User: My target is an SMI1/KNR4 family protein from Cystobacterineae, possibly a single domain of it, and I have a 65-residue minibinder.

Target: MARYTVRLDTVPTGHSLPPLLADFGKWLGTKTYGSLGYFELSATEVPREWNPEVAERLQRDAVCFLNLPDGSLLALLRFDAEAPPAVVLLGSEGEARTVSSSLEGLLHAIAGGNTDLSDIDEDGDGRQALSDWLDETGVDVPDVADAPDFKVYLAGGA

Starting design: SNFSDEEIAIFLRKVDRSLERVPDEHFEQIAAFLRRMARREGGGEPEAARYLEERLAEKRRRIYQ

A model of the two together, with the target as the first chain:
């Protein structure tokens, strides 16, 4: 019975991960692969080839943390140096969008089955376990303004 | 037409990557995900759906032969 792959202990230079992501990774590493979908957690530098025109800016402002089965990546992106990071999609075929205004929001969306990023059906036991963990840990969706569209960030980076 | 040849090729590359990365024991679950993705991508186009089902049928035969 395979567990989730979690490689969050080595972080790209110049970045730090939110403590919540480390805590989620420890929890996720104890779970059966597939119970929340078919993804892996890995802290990596944004690949320059994904968008070469803005690669330096994007590598500075974002760190990838989740690999999807279709080759797409999720990253934590600071739209504003003083704001908490949002979650953005770096699509394997160049798709770009803001997935959630916060890591907390992403985790709650996964638990609720409200994301296209999960393969778990709506009644899966993995989602209930995540919901229970979020409640026990006290993870709440922050009351913050919606993050901008990732495409706006990319256009501004030229 | 609805999908271009390039859009179909992009979709099928994502299908192939997903089928390669997910263990065979989870095949039916990843197949359901790929069908949802095809509908979400605006792909109500019969050609894209047909190509997906051909890939799934081929993979299923290999798993259960």
């Amino acid at each position: 019975m395979a567990r989730y792959t979690v490689r969050l202990d080595t972080v790209p230079t110049g970045h730090s991960l939110p403590p919540l992501l480390a805590d989620f990774g420890k929890w996720l590493g104890t779970k059966t692969y597939g119970s929340l979908g078919y993804f892996e957690l890995s802290a990596t530098e944004v690949p320059r080839e994904w968008n070469p025109e803005v690669a330096e800016r994007l590598q500075r402002d974002a760190v990838c943390f989740l690999n999807l089965p279709d080759g797409s990546l999720l990253a934590l992106l600071r739209f504003d140096a003083e704001a908490p990071p949002a979650v953005v999609l770096l699509g394997s075929e160049g798709e770009a969008r803001t997935v959630s205004s916060s890591l907390e929001g992403l985790l709650h969306a996964i638990a609720g089955g409200n994301t296209d990023l999960s393969d778990i059906d709506e009644d899966g036991d993995g989602r209930q376990a995540l919901s229970d963990w979020l409640d026990e840990t006290g993870v709440d969706v922050p009351d913050v303004a919606d993050a901008p569209d990732f495409k706006v960030y990319l256009a501004g980076g030229a | 037409s609805n999908f271009s040849d390039e859009e179909i090729a992009i979709f099928l590359r994502k299908v192939d990557r997903s089928l390669e990365r997910v263990p065979d024991e989870h095949f039916e679950q990843i197949a359901a995900f790929l069908r949802r993705m095809a509908r979400r991508e605006g792909g109500g186009e019969p050609e894209a759906a047909r190509y997906l089902e051909e890939r799934l049928a081929e993979k299923r035969r290999r798993i259960y032969q």

How does the binder sit?

Model: On its first helix, R13 and R17 form salt bridges with target E93, while K14, S18 and R21 lie along the target's L68 to D70 stretch. On its second helix, H26 and Q29 meet target Y38, and F33 rests against target S118 and D119. Every structure and binding outcome here comes from a prediction model, not from measurement.

User: What does R17→K + V22→L do? Binder R17 hydrogen-bonds to target D70 and S92 besides pairing with E93, and V22 touches target Y38.

Model: Predicted binding is essentially unchanged, so the starting design remains the incumbent, the best so far. The pose shifts: K17 keeps the salt bridge, L22 meets target E40 and P69, and R21 loses its bond to the target's L68 backbone. Gains and losses may cancel.

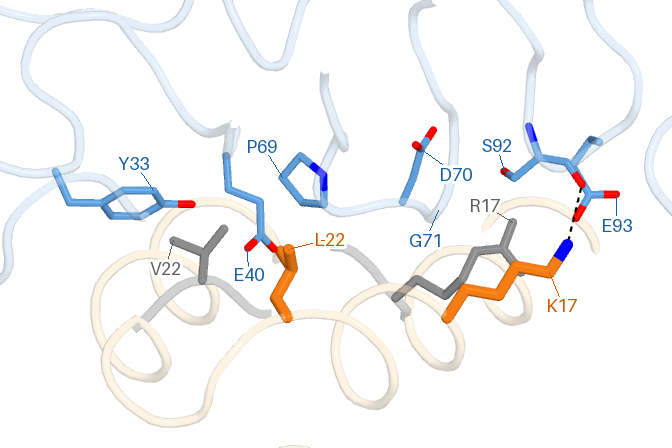
R17→K + V22→L near target P69, D70 and E93, with old side chains gray, new ones orange and target residues blue. Here and below, any dashes link polar atoms that lie close in one sampled model; the discussion ignores those that don't recur across predictions.

User: And R13→K, at the other salt bridge to target E93?

Model: This mutant scores below the incumbent and has no reliable placement. The charge is preserved, so arginine's reach or broad hydrogen-bonding tip may matter.

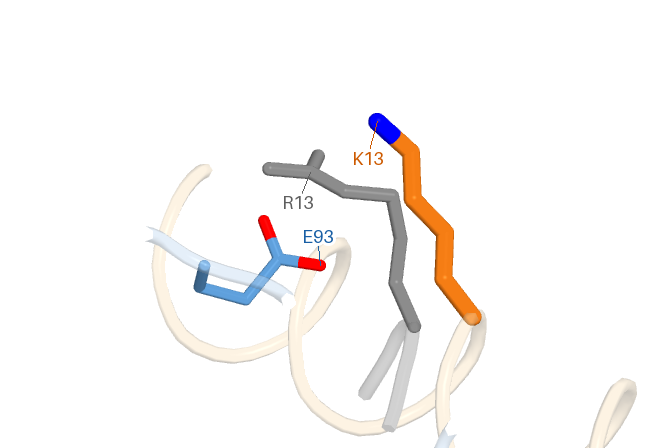
R13→K beside target E93.

User: Binder R21 bonds to the backbone of target L68 and leans on P69. What about R21→E?

Model: Predicted binding is weaker, with no dependable pose. Glutamate cannot donate a hydrogen bond to a backbone carbonyl, and nearby target D70 may repel it.

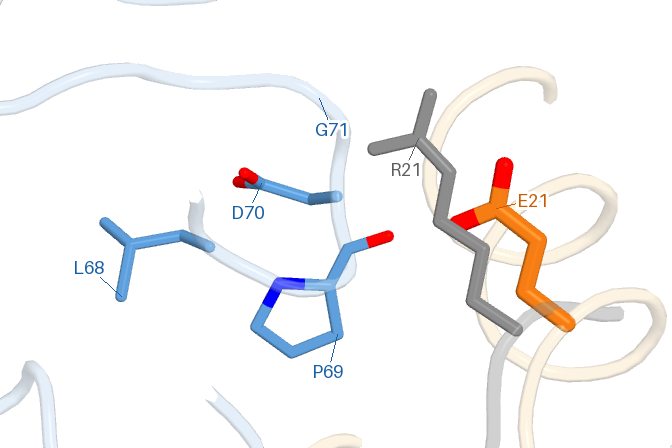
R21→E overlaid on the earlier pose, near target L68, P69 and D70.

User: How does H26→M + F33→Y fare? H26 hydrogen-bonds to target Y38, and F33 contacts target S118 and D119.

Model: It scores far above the incumbent and replaces it. The binder repositions, with M26 against target Y4 and Y33. The binder's own Y33 touches target Y38, D119 and E122 and hydrogen-bonds to D119. A ring with a hydroxyl plausibly suits that acidic patch, though neither swap is isolated here.

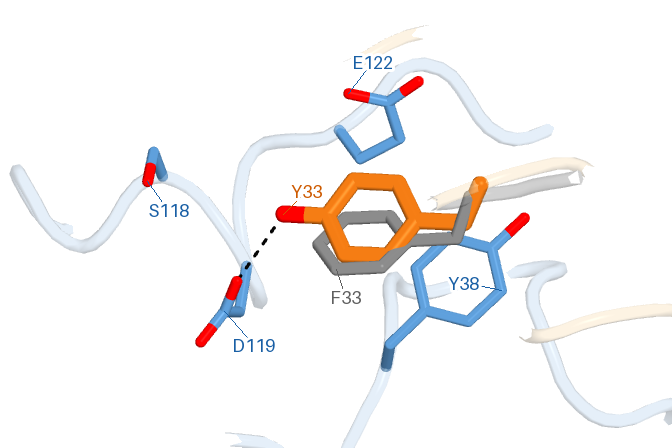
F33→Y among target Y38, S118, D119 and E122.

User: Take M26→H + R36→K. M26 lies on those target tyrosines, while R36 bonds to target Y38 and pairs with E122.

Model: Predicted binding is much weaker. H26 keeps target Y33, but K36 turns to target D121 and gives up both of arginine's partners. Losing that link between Y38 and E122 could be costly, although histidine may contribute.

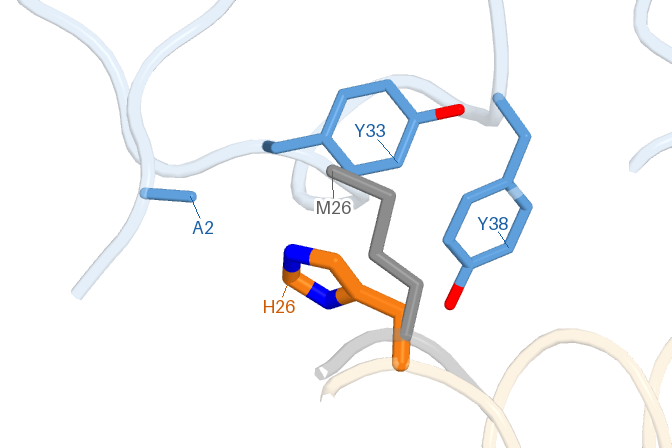
M26→H near target A2, Y33 and Y38.

User: What about R13→E + E41→Q? R13 pairs with target E93, and E41 only grazes target S118.

Model: The mutant falls far below the incumbent, and its position is uncertain. Like charges facing each other at target E93 are a likely cause, but the two swaps can't be separated.

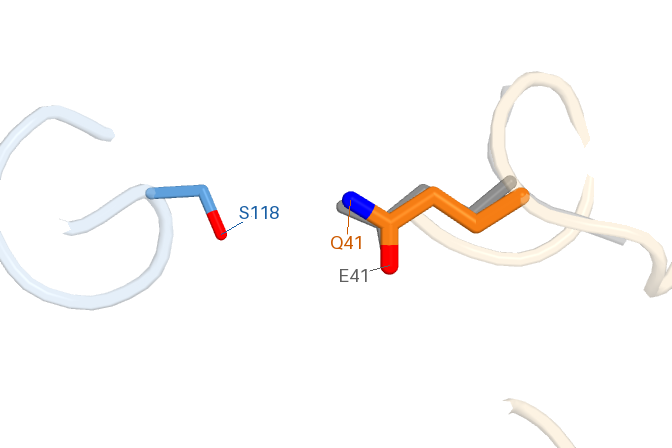
E41→Q overlaid on the earlier pose, beside target S118.

User: Now F3→V + M26→H. F3 has no stable target contact, and M26 still meets target Y4 and Y33.

Model: Here predicted binding is weaker. V3 makes no lasting contact either. H26 touches target Y33 and bonds to Y38, while binder Y33 loses its bond to target D119 and its contact with E122. Those losses may explain the drop, whichever swap causes them.

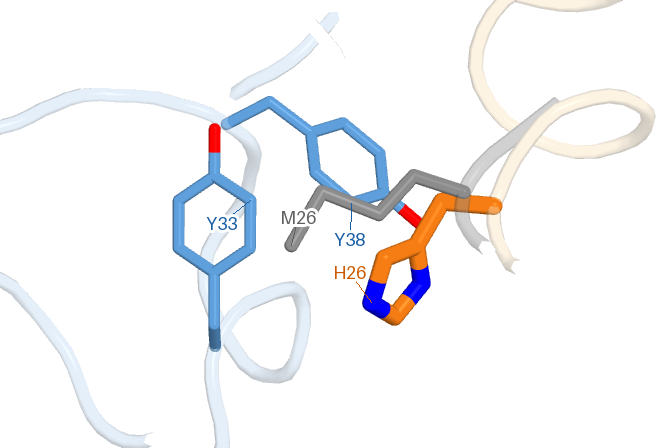
M26→H beside target Y33 and Y38.

User: And V22→I + Q29→N? V22 now just brushes target Y33 and E40, and Q29 rests on that tyrosine.

Model: It scores well below the incumbent, without a trustworthy pose. Asparagine may be too short to reach the ring, or isoleucine may crowd the binder's loop.

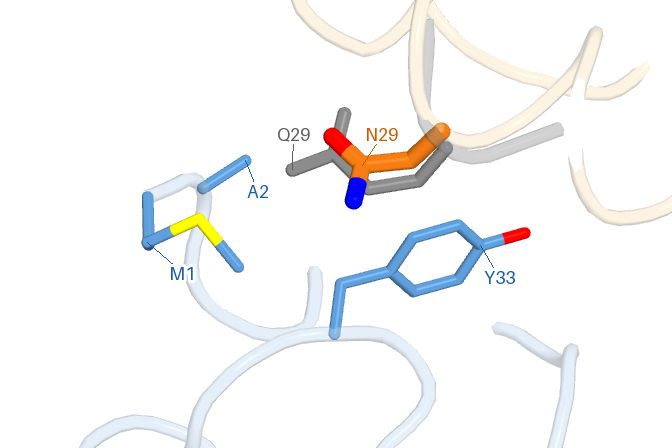
Q29→N overlaid on the earlier pose, near target M1, A2 and Y33.

User: Binder P23 sits against target E40, and E41 skims target S118. What happens with P23→K + E41→N?

Model: Predicted binding drops sharply, and no clear placement emerges. Lysine might seem suited to target E40, but proline may be needed to stiffen the turn between helices. The share of N41 is unknown.

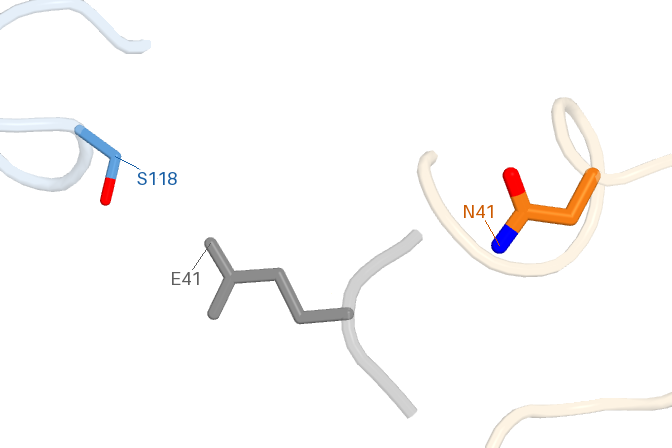
E41→N overlaid on the earlier pose, near target S118.

User: How about K14→I + E25→L? K14 lies against target D70, and E25 hardly reaches target A2.

Model: This pair lands far below the incumbent, with no settled pose. Both swaps trade charge for a hydrophobic side chain, which probably suits the acidic surroundings of position 14 poorly.

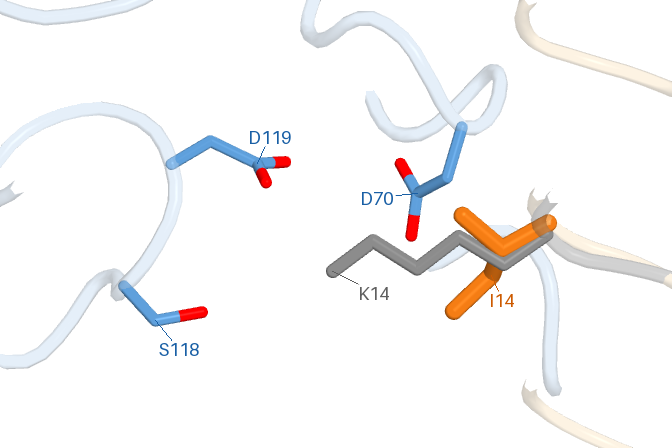
K14→I overlaid on the earlier pose, near target D70, S118 and D119.

User: What does Q29→E + L56→I give? Q29 touches target Y33, and L56, on the third helix, has no consistent target contact.

Model: Predicted binding is much stronger, making this the incumbent. E29 lies against target Y33 and Y38 and hydrogen-bonds to Y38, while R21 gains a bond to the target's P69 backbone. A carboxylate is a good acceptor for tyrosine's hydroxyl. I56 still has no steady contact, but an indirect contribution can't be excluded.

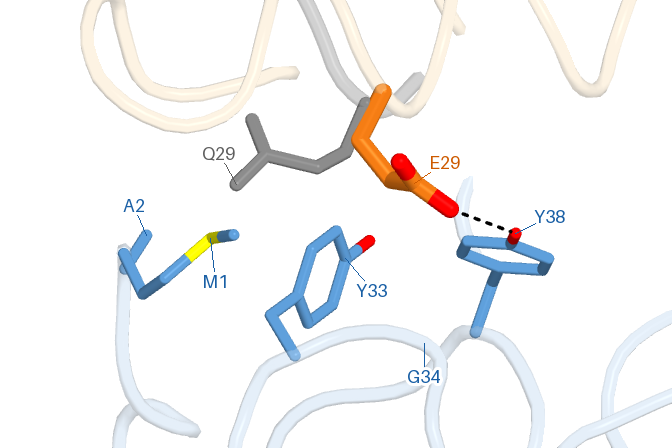
Q29→E near target Y33, G34 and Y38.

User: K14 now forms a salt bridge with target D70. What about K14→Y?

Model: That mutant scores far below the incumbent and cannot be placed with confidence. As with isoleucine, the positive charge is gone, suggesting that this acidic spot favors a flexible cation.

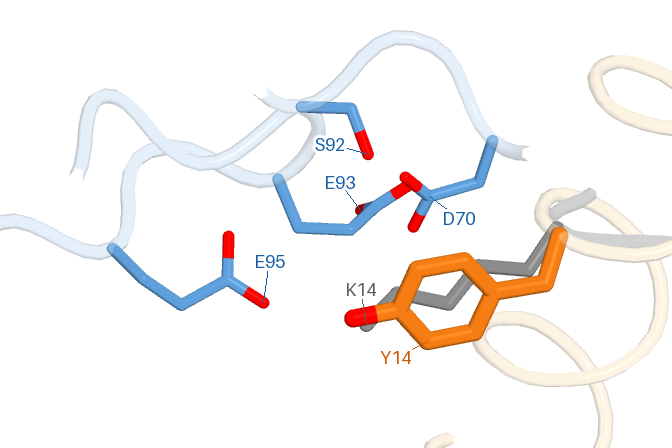
K14→Y overlaid on the earlier pose, near target D70, E93 and E95.

User: And M26→H by itself, with M26 currently resting on target Y33?

Model: Predicted binding is stronger, and this becomes the incumbent. H26 keeps the tyrosine contact and adds a hydrogen bond to the backbone of target R3; binder P23 and E25 also settle against target E40 and A2. The earlier M26→H mutants carried other swaps and lacked E29 and I56, so histidine's value may depend on context.

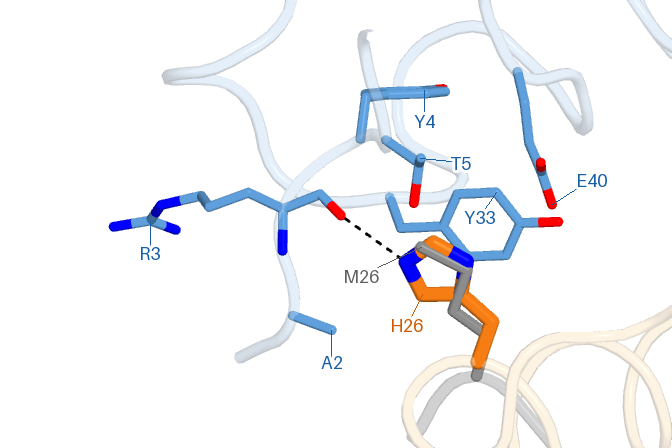
M26→H near target A2, R3, Y33 and E40.

User: Consider R13→K + R36→Q. R13 pairs with target E93, and R36 links target Y38 and E122.

Model: The result is much weaker predicted binding. K13 does keep the salt bridge, but Q36 retains only a neutral hydrogen bond to E122, and R17 loses its bond to the target's D70 backbone. Both replacements of R36 lose Y38, hinting that arginine is valuable there, though neither comes alone.

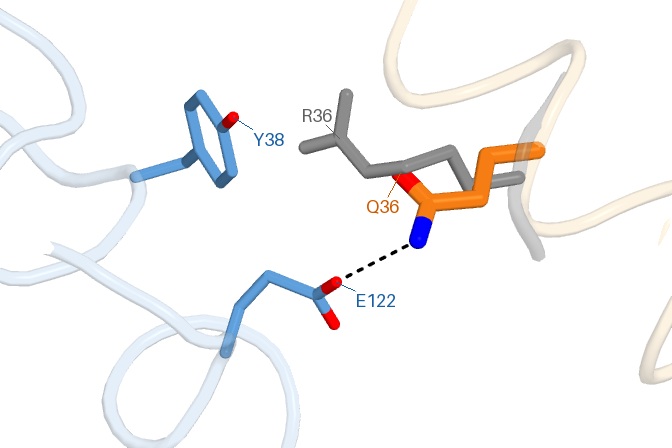
R36→Q beside target Y38 and E122.

User: What about H26→A + I30→W? H26 holds target R3 and Y33, and I30 nestles among target Y33, Y38 and P69.

Model: It scores far below the incumbent. A26 cannot bond to R3, W30 loses contact with Y38, and E29's bond to Y38 disappears. Tryptophan may be too bulky for this site, but the loss of histidine could matter too.

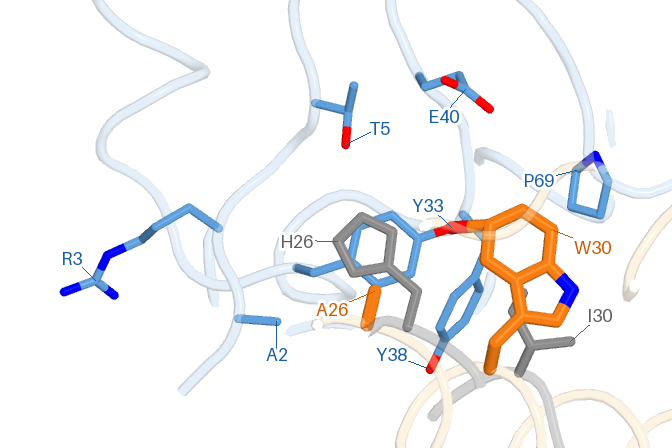
H26→A + I30→W among target R3, Y33, Y38 and P69.

User: And R13→F + E29→Q, where R13 pairs with target E93 and E29 bonds to target Y38?

Model: Predicted binding is weaker. F13 merely leans on E93, Q29 touches only target Y33, and R17 loses its links to target S92 and E93. Polar anchors disappear on both helices, so either swap could be responsible.

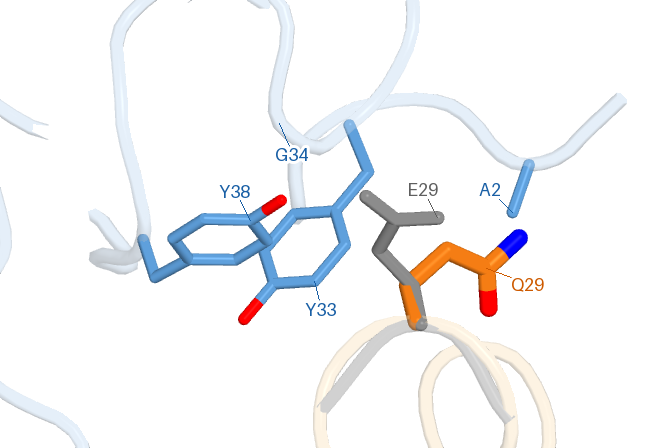
E29→Q near target Y33, G34 and Y38.

User: How does P23→K + H26→F fare? P23 contacts target E40, and H26 meets target R3 and Y33.

Model: The mutant sits far below the incumbent, with no convincing pose. Phenylalanine cannot make histidine's hydrogen bond, and the turn again loses its proline; both may count.

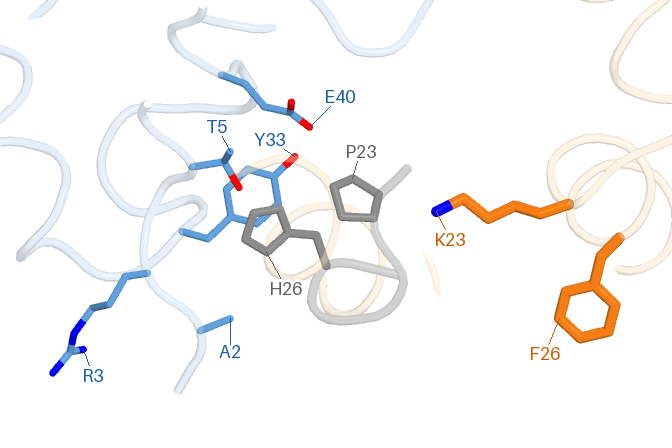
P23→K + H26→F overlaid on the earlier pose, near target R3, Y33 and E40.

User: Which design is best overall, and what does this target want?

Model: The best carries Q29→E + F33→Y + L56→I, with position 26 back to histidine. Its predicted binding is much stronger than the starting design's, and its modelled interface is confident.

Final design: SNFSDEEIAIFLRKVDRSLERVPDEHFEEIAAYLRRMARREGGGEPEAARYLEERIAEKRRRIYQ

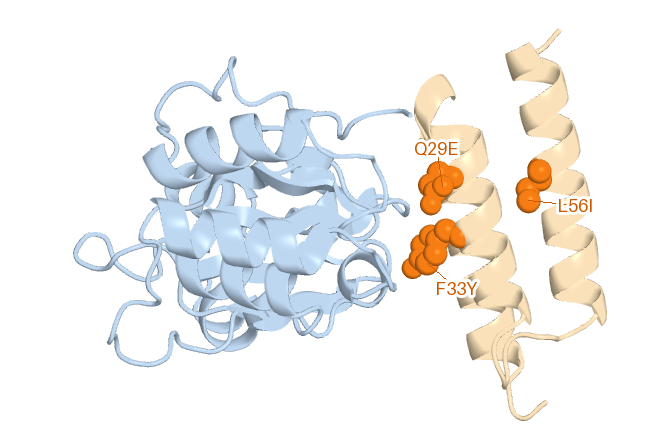
The final complex, with the target pale blue, the binder pale orange and side chains that differ from the start as orange spheres.

The predictions favor a positively charged first helix: arginine at 13 and 17 for target E93, lysine at 14 near target D70 and D119, and arginine at 21 for the target backbone at P69. Lysine at 17 appears tolerated, at least alongside L22.

On the second helix, they favor histidine at 26 for the target's R3 backbone, glutamate at 29 for target Y38, and a compact hydrophobic isoleucine at 30 among target Y33, Y38 and P69. Tyrosine at 33 serves target D119, and arginine at 36 links target Y38 and E122.

They disfavor replacing R13, putting an acid at 21 or removing the charge at 14. On the less certain evidence of paired swaps, they also argue against losing P23 or R36, shortening position 29 and enlarging position 30.